Target, a type II toxin-antitoxin system RelE/ParE family toxin from Bacteroidota: MYSLNIRLLAKEDIQEIVDYYDEKVPTVTDKFLTALFSDIELLKKNPLLFEKKYRDTRVRFMKHFPFGVHYRLVNNKVEILAVLHTSRNPKIWEER

Starting binder, the first baseline: MEELIEEGLKLFKKALKSKKFQKFVEKKGKKLSPAKQRRAKRIKRQMANPEKVTKGDFLNFWLMFNPALPPKGAEELSEESLEAFIKELKKFVE

Predicted structure:
């Protein structure tokens, strides 16, 4: 149905989170990645479930981690734009 | 993508036992950033106990080595790039 793409800036967001957990709480890293990719897979099935937060960008908030997965539907793709801490200023979201 | 991740995990467990793969990880690990070098050391530990390796461990490996071959760049992650990564990983188990 929809294909999936994780844009470079979102990949960098993910790598920064992983680097943080690997340094501070290494037992969490694999759980974070497992949960993140499970959430992303569900977006392929139901990409319209989450409301638009700014322009055409939607946010799925992770259940057990303090991050939101920011995405957009572009043609037949779910484009992951960012993975950002939920406390970040919404203006930063809009710059993506 | 879930099926590709499960296939990748199975291959990763097999590759962790391969001398060819072990040499590859050691050589490529020296070229990674310090944070990623720490993660490459985790793979060496996983080689001692491949049956305990998780989906998250495979995903971490993919993030670290994507694209594994050719050398990494600032490339986006996609189902196509994961398929290509899995094809390269298969070379270590065959």
């Amino acid at each position: 149905m929809y294909s999936l793409n994780i844009r470079l800036l979102a990949k960098e967001d993910i790598q920064e989170i992983v680097d943080y957990y690997d340094e501070k709480v290494p037992t969490v890293t694999d759980k974070f990645l497992t949960a993140l990719f499970s959430d992303i897979e569900l977006l392929k099935k139901n990409p319209l479930l989450f409301e638009k937060k700014y322009r055409d960008t939607r946010v799925r908030f992770m259940k057990h981690f303090p991050f939101g997965v920011h995405y957009r539907l572009v043609n037949n793709k779910v484009e992951i734009l960012a993975v950002l801490h939920t406390s970040r200023n919404p203006k930063i979201w809009e710059e993506r | 993508m879930e099926e590709l991740i499960e296939e990748g995990l199975k291959l990763f467990k097999k590759a962790l036992k391969s001398k060819k793969f072990q040499k590859f990880v050691e050589k490529k690990g020296k070229k990674l950033s310090p944070a990623k070098q720490r993660r490459a050391k985790r793979i060496k530990r996983q080689m001692a106990n491949p049956e305990k390796v998780t989906k998250g461990d495979f995903l971490n490996f993919w993030l670290m080595f994507n694209p594994a071959l050719p050398p990494k760049g600032a490339e986006e992650l996609s189902e196509e790039s994961l398929e290509a990564f899995i094809k390269e990983l298969k070379k270590f188990v065959e």

Every structure and every binding effect described here was computed, and none has been measured.

## Mutant 1: R39H + L77I

These mutations fell in helix 3 and in the loop before helix 5. The mutant was predicted to bind about as tightly as the baseline, which stayed as it was. R39 had formed a salt bridge with the target's D19 and rested against D22; H39 made only slight contact with either. At the other site, I77 kept everything L77 had: a backbone-to-backbone hydrogen bond with the target's I6, and side-chain contact with I6 and K11. The binder's R38 also picked up a salt bridge with D19, which may have made up for the charge lost at position 39.

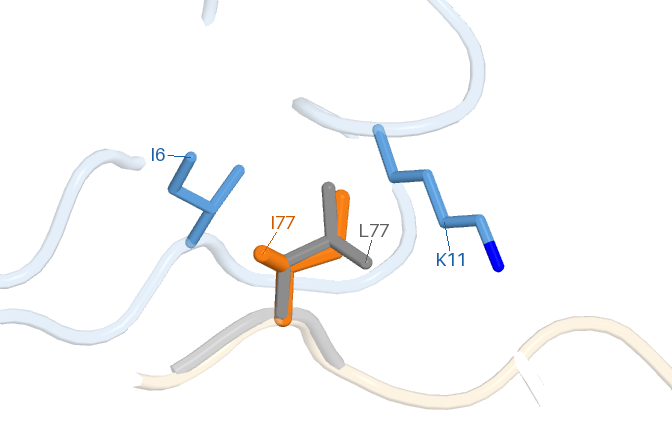
L77I beside the target's I6 and K11, with the old side chain in gray, the new one in orange and the target's residues in blue. Dashes in these pictures mark polar contacts in a single prediction; the text follows the consensus of the predictions, so the two can differ.

## Mutant 2: A35K

Position 35 lies on helix 3, facing the target's D19. Putting lysine there left the predicted binding essentially unchanged, and the baseline was kept. A35 had made a small contact with D19, whereas K35 settled into no lasting contact with the target at all. Lysine's positive charge could in principle suit an aspartate, but the model showed no salt bridge. The alanine contact was probably too small for its loss to matter much.

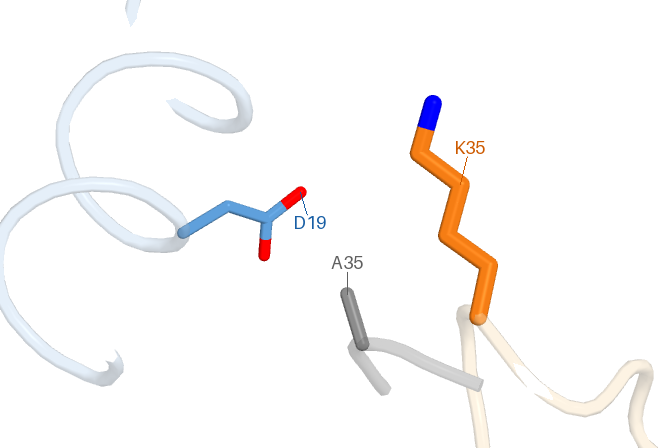
A35K near the target's D19.

## Mutant 3: E76Y

This mutation replaced a loop glutamate with tyrosine, and the modelled interaction got weaker. The baseline stood. E76 had hydrogen-bonded to the target's N5 and lain against N5, R7 and L8, with the target's E79 close by as an unfavorable like charge. Y76 touched only R7. Nearby, the binder's T54 gained contact with the target's D30, and the backbone hydrogen bond from G56 moved from T34 to D30. A likely reason for the loss is that the larger, uncharged tyrosine gave up the polar contact with N5.

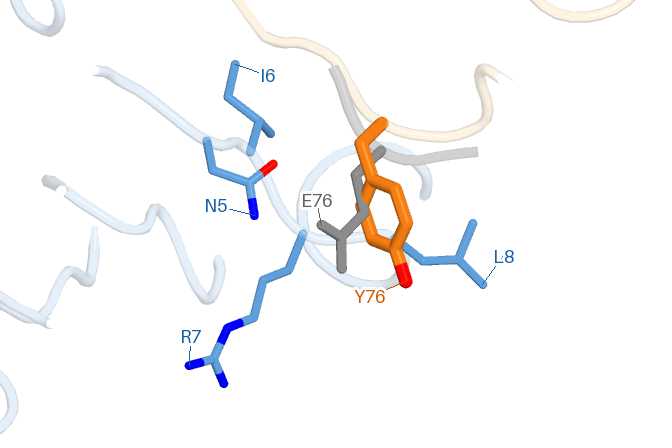
E76Y beside the target's N5, I6, R7 and L8.

## Mutant 4: R42L + L59M

One mutation was on helix 3 and the other on helix 4. Together they were predicted to bind more weakly, so neither was carried forward. R42 had formed a salt bridge with the target's D22, and its side chain had hydrogen-bonded to the backbone of P26. L42 merely lay against D22. M59 kept the contacts of L59, touching the target's L33 and F37. The contacts point to position 42, where leucine cannot replace arginine's charge or hydrogen bonding, but the two mutations were not tested apart here.

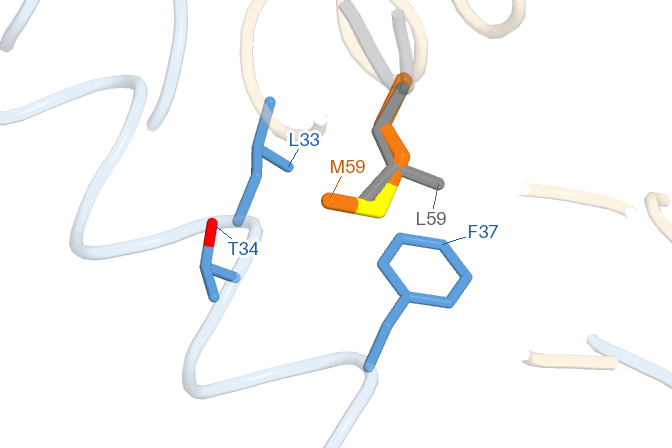
L59M beside the target's L33, T34 and F37.

## Mutant 5: L77F

Here the loop leucine at position 77 became phenylalanine. The mutant was predicted to bind more weakly than the baseline, which remained in place. F77 still lay against the target's I6 and K11, but the backbone-to-backbone hydrogen bond with I6 was gone. The binder's L63 lost its backbone hydrogen bond to Q15 while gaining contact with F37, and E76 no longer touched R7. The bulkier aromatic ring may have disturbed the way this loop sat along the target.

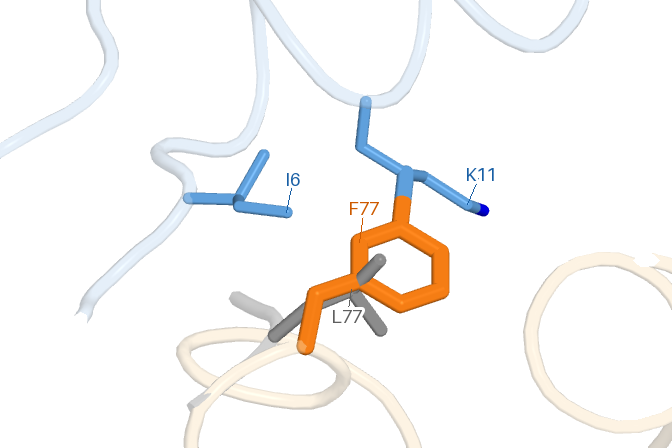
L77F beside the target's I6 and K11.

## Mutant 6: E2S + L59I

These mutations were at the start of helix 1 and on helix 4. The modelled interaction came out about as strong as before, and the baseline did not change. E2 had sat near the target's E41, two negative charges side by side. S2 removed that clash, touched E41 and formed a backbone hydrogen bond to it. I59 held the same contacts with L33 and F37 as L59. Why the apparent improvement at position 2 brought no overall gain is not clear from the contacts.

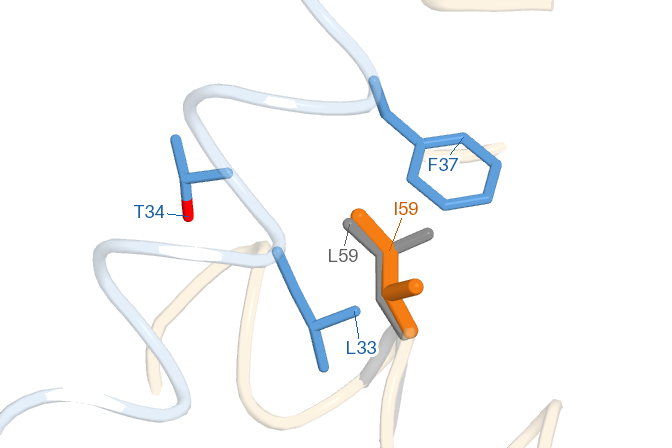
L59I beside the target's L33, T34 and F37.

## Mutant 7: M1D

The binder's first residue, in the loop ahead of helix 1, went from methionine to aspartate. The modelled interaction got weaker, and M1 was retained. M1 had rested against the target's L4 and F37 and made a backbone hydrogen bond to E41; D1 had no lasting contact. The whole binder also shifted. R42 and R45 found new salt bridges, with D30 and D22 respectively, but T54 and G56 lost their hydrogen bonds and L59 lost L33. A charged side chain is probably a poor replacement for a greasy one beside L4 and F37.

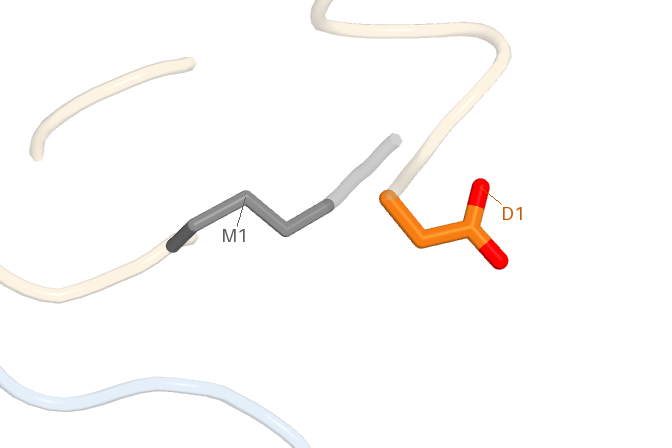
M1D, with the old binder laid onto the new pose; no target residue is close enough to be drawn.

## Mutant 8: A35S + K36S

Two neighbors on helix 3 both became serine. Predicted binding was much the same as the baseline's, and neither mutation was adopted. S35 made only a faint contact with the target's D19, where A35 had touched it more firmly. Position 36 had no lasting contact with the target before or after. With so little at stake at either position, a flat result is unsurprising.

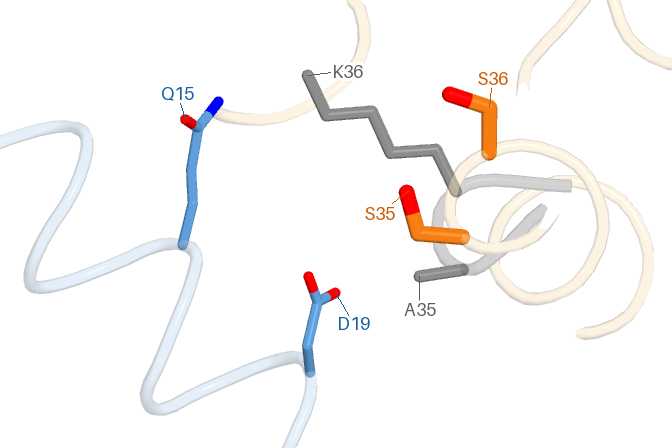
A35S and K36S near the target's Q15 and D19.

## Mutant 9: R42Q + N66H

This mutant changed helix 3 at position 42 and helix 4 at position 66. It was predicted to bind more tightly, and both mutations were carried into a new baseline. Q42 gave up the salt bridge with the target's D22 and the bond to the P26 backbone, but kept a hydrogen bond to D22. N66 had reached K11 only through its backbone; H66 hydrogen-bonded to K11 with its side chain and lay against it. E2 also gained a backbone hydrogen bond to E41. The added side-chain contact with K11 may have helped, though the pair was never separated.

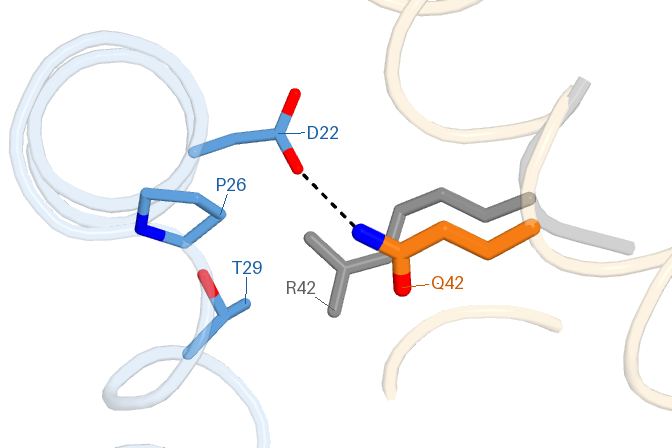
R42Q beside the target's D22, P26 and T29.

## Mutant 10: L63S

On helix 4, the leucine at position 63 became serine. The modelled interaction got far weaker, and the new baseline stood. L63 had lain against the target's L33 and made a backbone hydrogen bond to Q15. With S63, the model could no longer place the binder on the target with any confidence, so there are no new contacts to compare. The likely cause is the loss of a sizeable greasy side chain, since serine is small and polar.

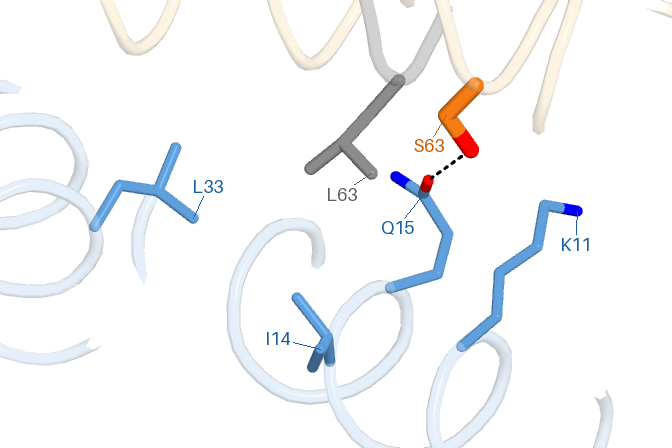
L63S beside the target's K11, I14, Q15 and L33.

## Mutant 11: M64L

Next to it on helix 4, position 64 went from methionine to leucine. The mutant was predicted to bind more tightly, and L64 joined the baseline. Neither side chain had lasting contact with the target. Elsewhere, the binder's K36 came to rest against Q15, while N60 lost its contact with L33. These small changes do not explain the gain; an effect within the binder itself is possible, but the contacts cannot show it.

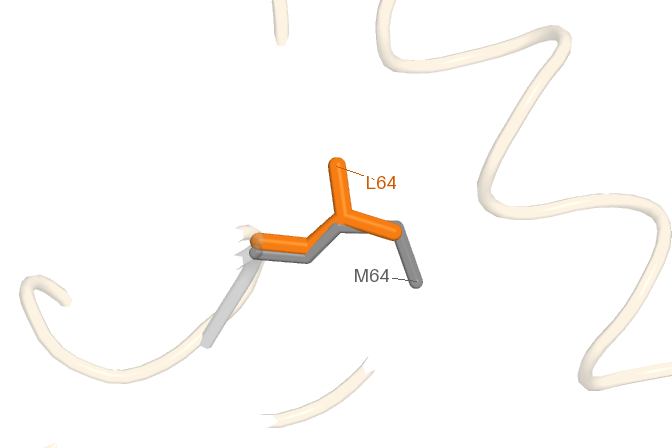
M64L, with no target residue close enough to be drawn.

## Mutant 12: G56W + E76T

One mutation put tryptophan at the start of helix 4, and the other put threonine in the loop at position 76. The pair was predicted to bind far more weakly, and the baseline was unchanged. G56 had made a backbone hydrogen bond to the target's T34, and E76 had hydrogen-bonded to N5 while touching N5, R7 and L8. The mutant gave no trustworthy placement on the target, so its contacts say nothing about which mutation did the damage. Swapping the smallest residue for the largest is one plausible cause, and losing the glutamate is another.

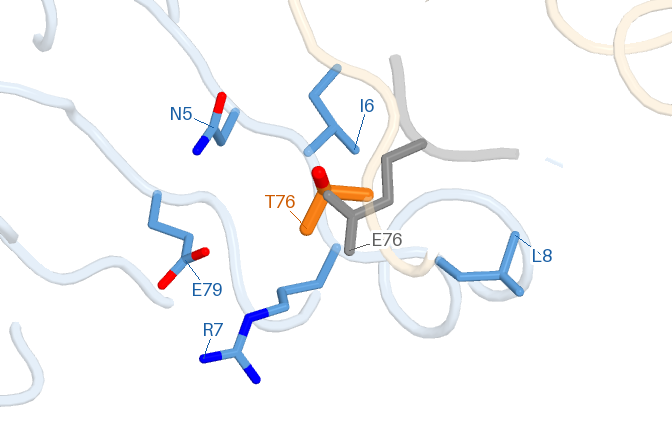
E76T beside the target's N5, I6, R7, L8 and E79.

## Mutant 13: Q42H + E79V

Here helix 3 changed again at position 42, and helix 5 changed at position 79. The modelled interaction got stronger, and both mutations entered the baseline. In the baseline at that point, Q42 only grazed the target's D22 and P26; H42 formed a hydrogen bond to D22. E79 had touched L4 and formed a salt bridge with K44, and V79 kept just a trace of either contact. The firmer polar contact at D22 may have outweighed the lost salt bridge, but the separate contributions are unknown.

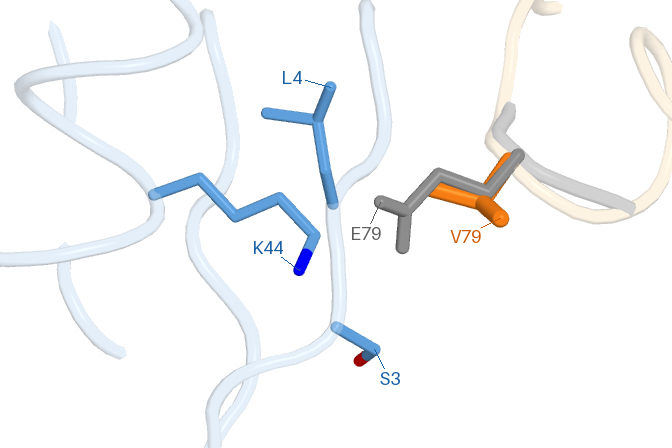
E79V beside the target's S3, L4 and K44.

## Mutant 14: E2D + S78V

This mutant shortened the acid at position 2 on helix 1 and put valine in the loop at position 78. It was predicted to bind far more weakly, and neither mutation was kept. E2 had made a backbone hydrogen bond to the target's E41 and rested against it, while S78 only skimmed L4 and N5. No reliable placement came out of the model, so the contacts explain neither the size of the drop nor which mutation caused it.

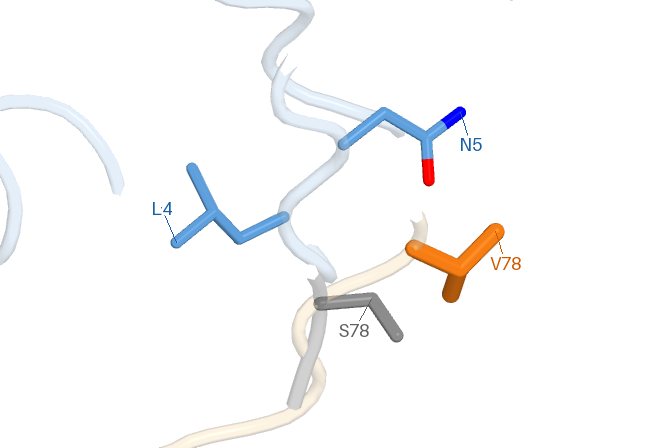
S78V beside the target's L4 and N5.

## Mutant 15: A35K + N60S

Lysine returned at position 35 on helix 3, this time with serine at position 60 on helix 4. The pair was predicted to bind more weakly than the baseline, which was left alone. K35 touched the target's D19, as A35 had. N60 had brushed V18 and L33, and S60 brushed only L33. R39 gained a salt bridge with D22, but E2 lost its contacts with E41, and K36 lost Q15. Those losses may account for the result, though not for which mutation set them off.

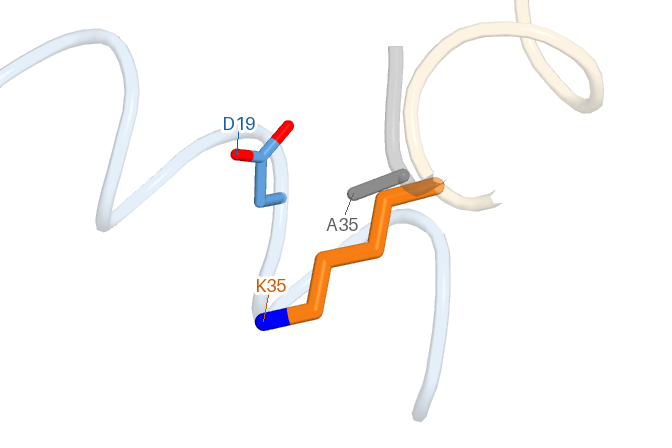
A35K beside the target's D19.

## Mutant 16: R39E

This mutation reversed the charge at position 39 on helix 3. The modelled interaction got far weaker, and R39 stayed. R39 had formed a salt bridge with the target's D19, hydrogen-bonded to Q15 and lain against V18, D19 and D22. E39 still sat against D19 and D22, but now as a like charge. Contacts from E2 to E41, A35 to D19 and H66 to K11 disappeared too. Repulsion between the glutamate and the two aspartates is the likely cause.

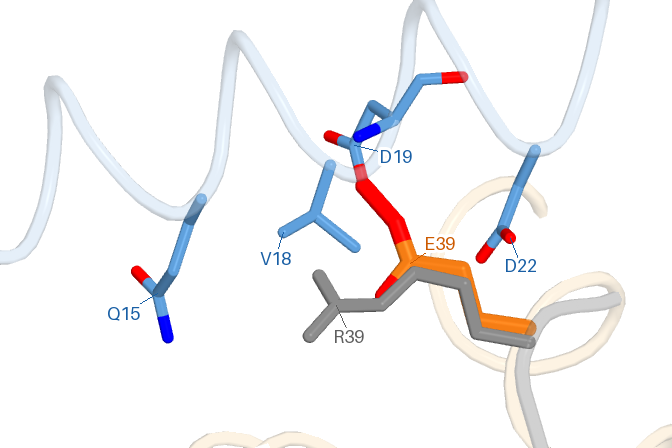
R39E beside the target's Q15, V18, D19 and D22.

## The final design

The best design was the baseline left by Q42H + E79V. It differs from the starting binder by R42H, N66H, M64L and E79V, and is predicted to bind far more tightly.

Final binder: MEELIEEGLKLFKKALKSKKFQKFVEKKGKKLSPAKQRRAKHIKRQMANPEKVTKGDFLNFWLLFHPALPPKGAEELSVESLEAFIKELKKFVE

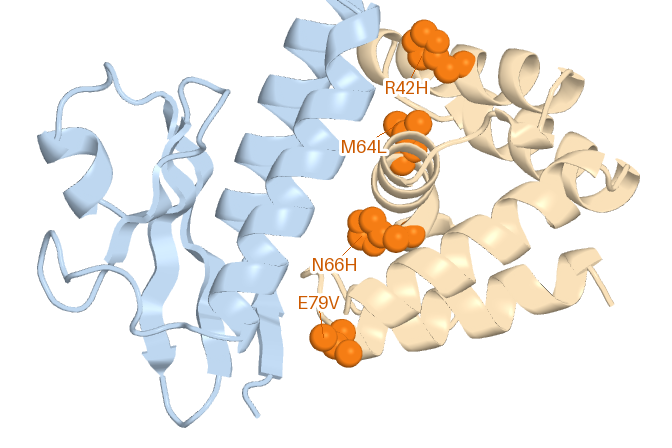
The whole final complex, with the target in pale blue, the binder in pale orange and the side chains that differ from the start as orange spheres.

## What this target wants from a binder

The predictions favor a greasy core flanked by well-placed polar contacts. L63 matters most clearly in that core: a sizeable greasy side chain suits the target's L33, and serine there was ruinous in the model. M1 should also stay greasy beside L4 and F37, not become charged. At position 59, beside L33 and F37, isoleucine was tolerated in a pair; methionine appeared only in a weaker pair, so its own effect is unknown.

Around D19 and D22, the predictions favor a positive charge at position 39 and warn strongly against a negative one. Histidine there was neutral, but only alongside L77I. Position 42 seems to want a side chain that can hydrogen-bond to D22: glutamine and then histidine appeared in stronger pairs, leucine in a weaker one. Position 35 offers little to gain.

In the loop that runs along N5 to L8, E76 is best kept; tyrosine alone weakened the modelled interaction, and threonine was tried only beside G56W. Position 77 favors leucine, probably accepts isoleucine, and does not favor phenylalanine. Histidine at 66, which reaches K11, and valine at 79 each came in with a partner, so their individual value is unproven. Leucine at 64 helped by itself, for reasons the contacts do not reveal.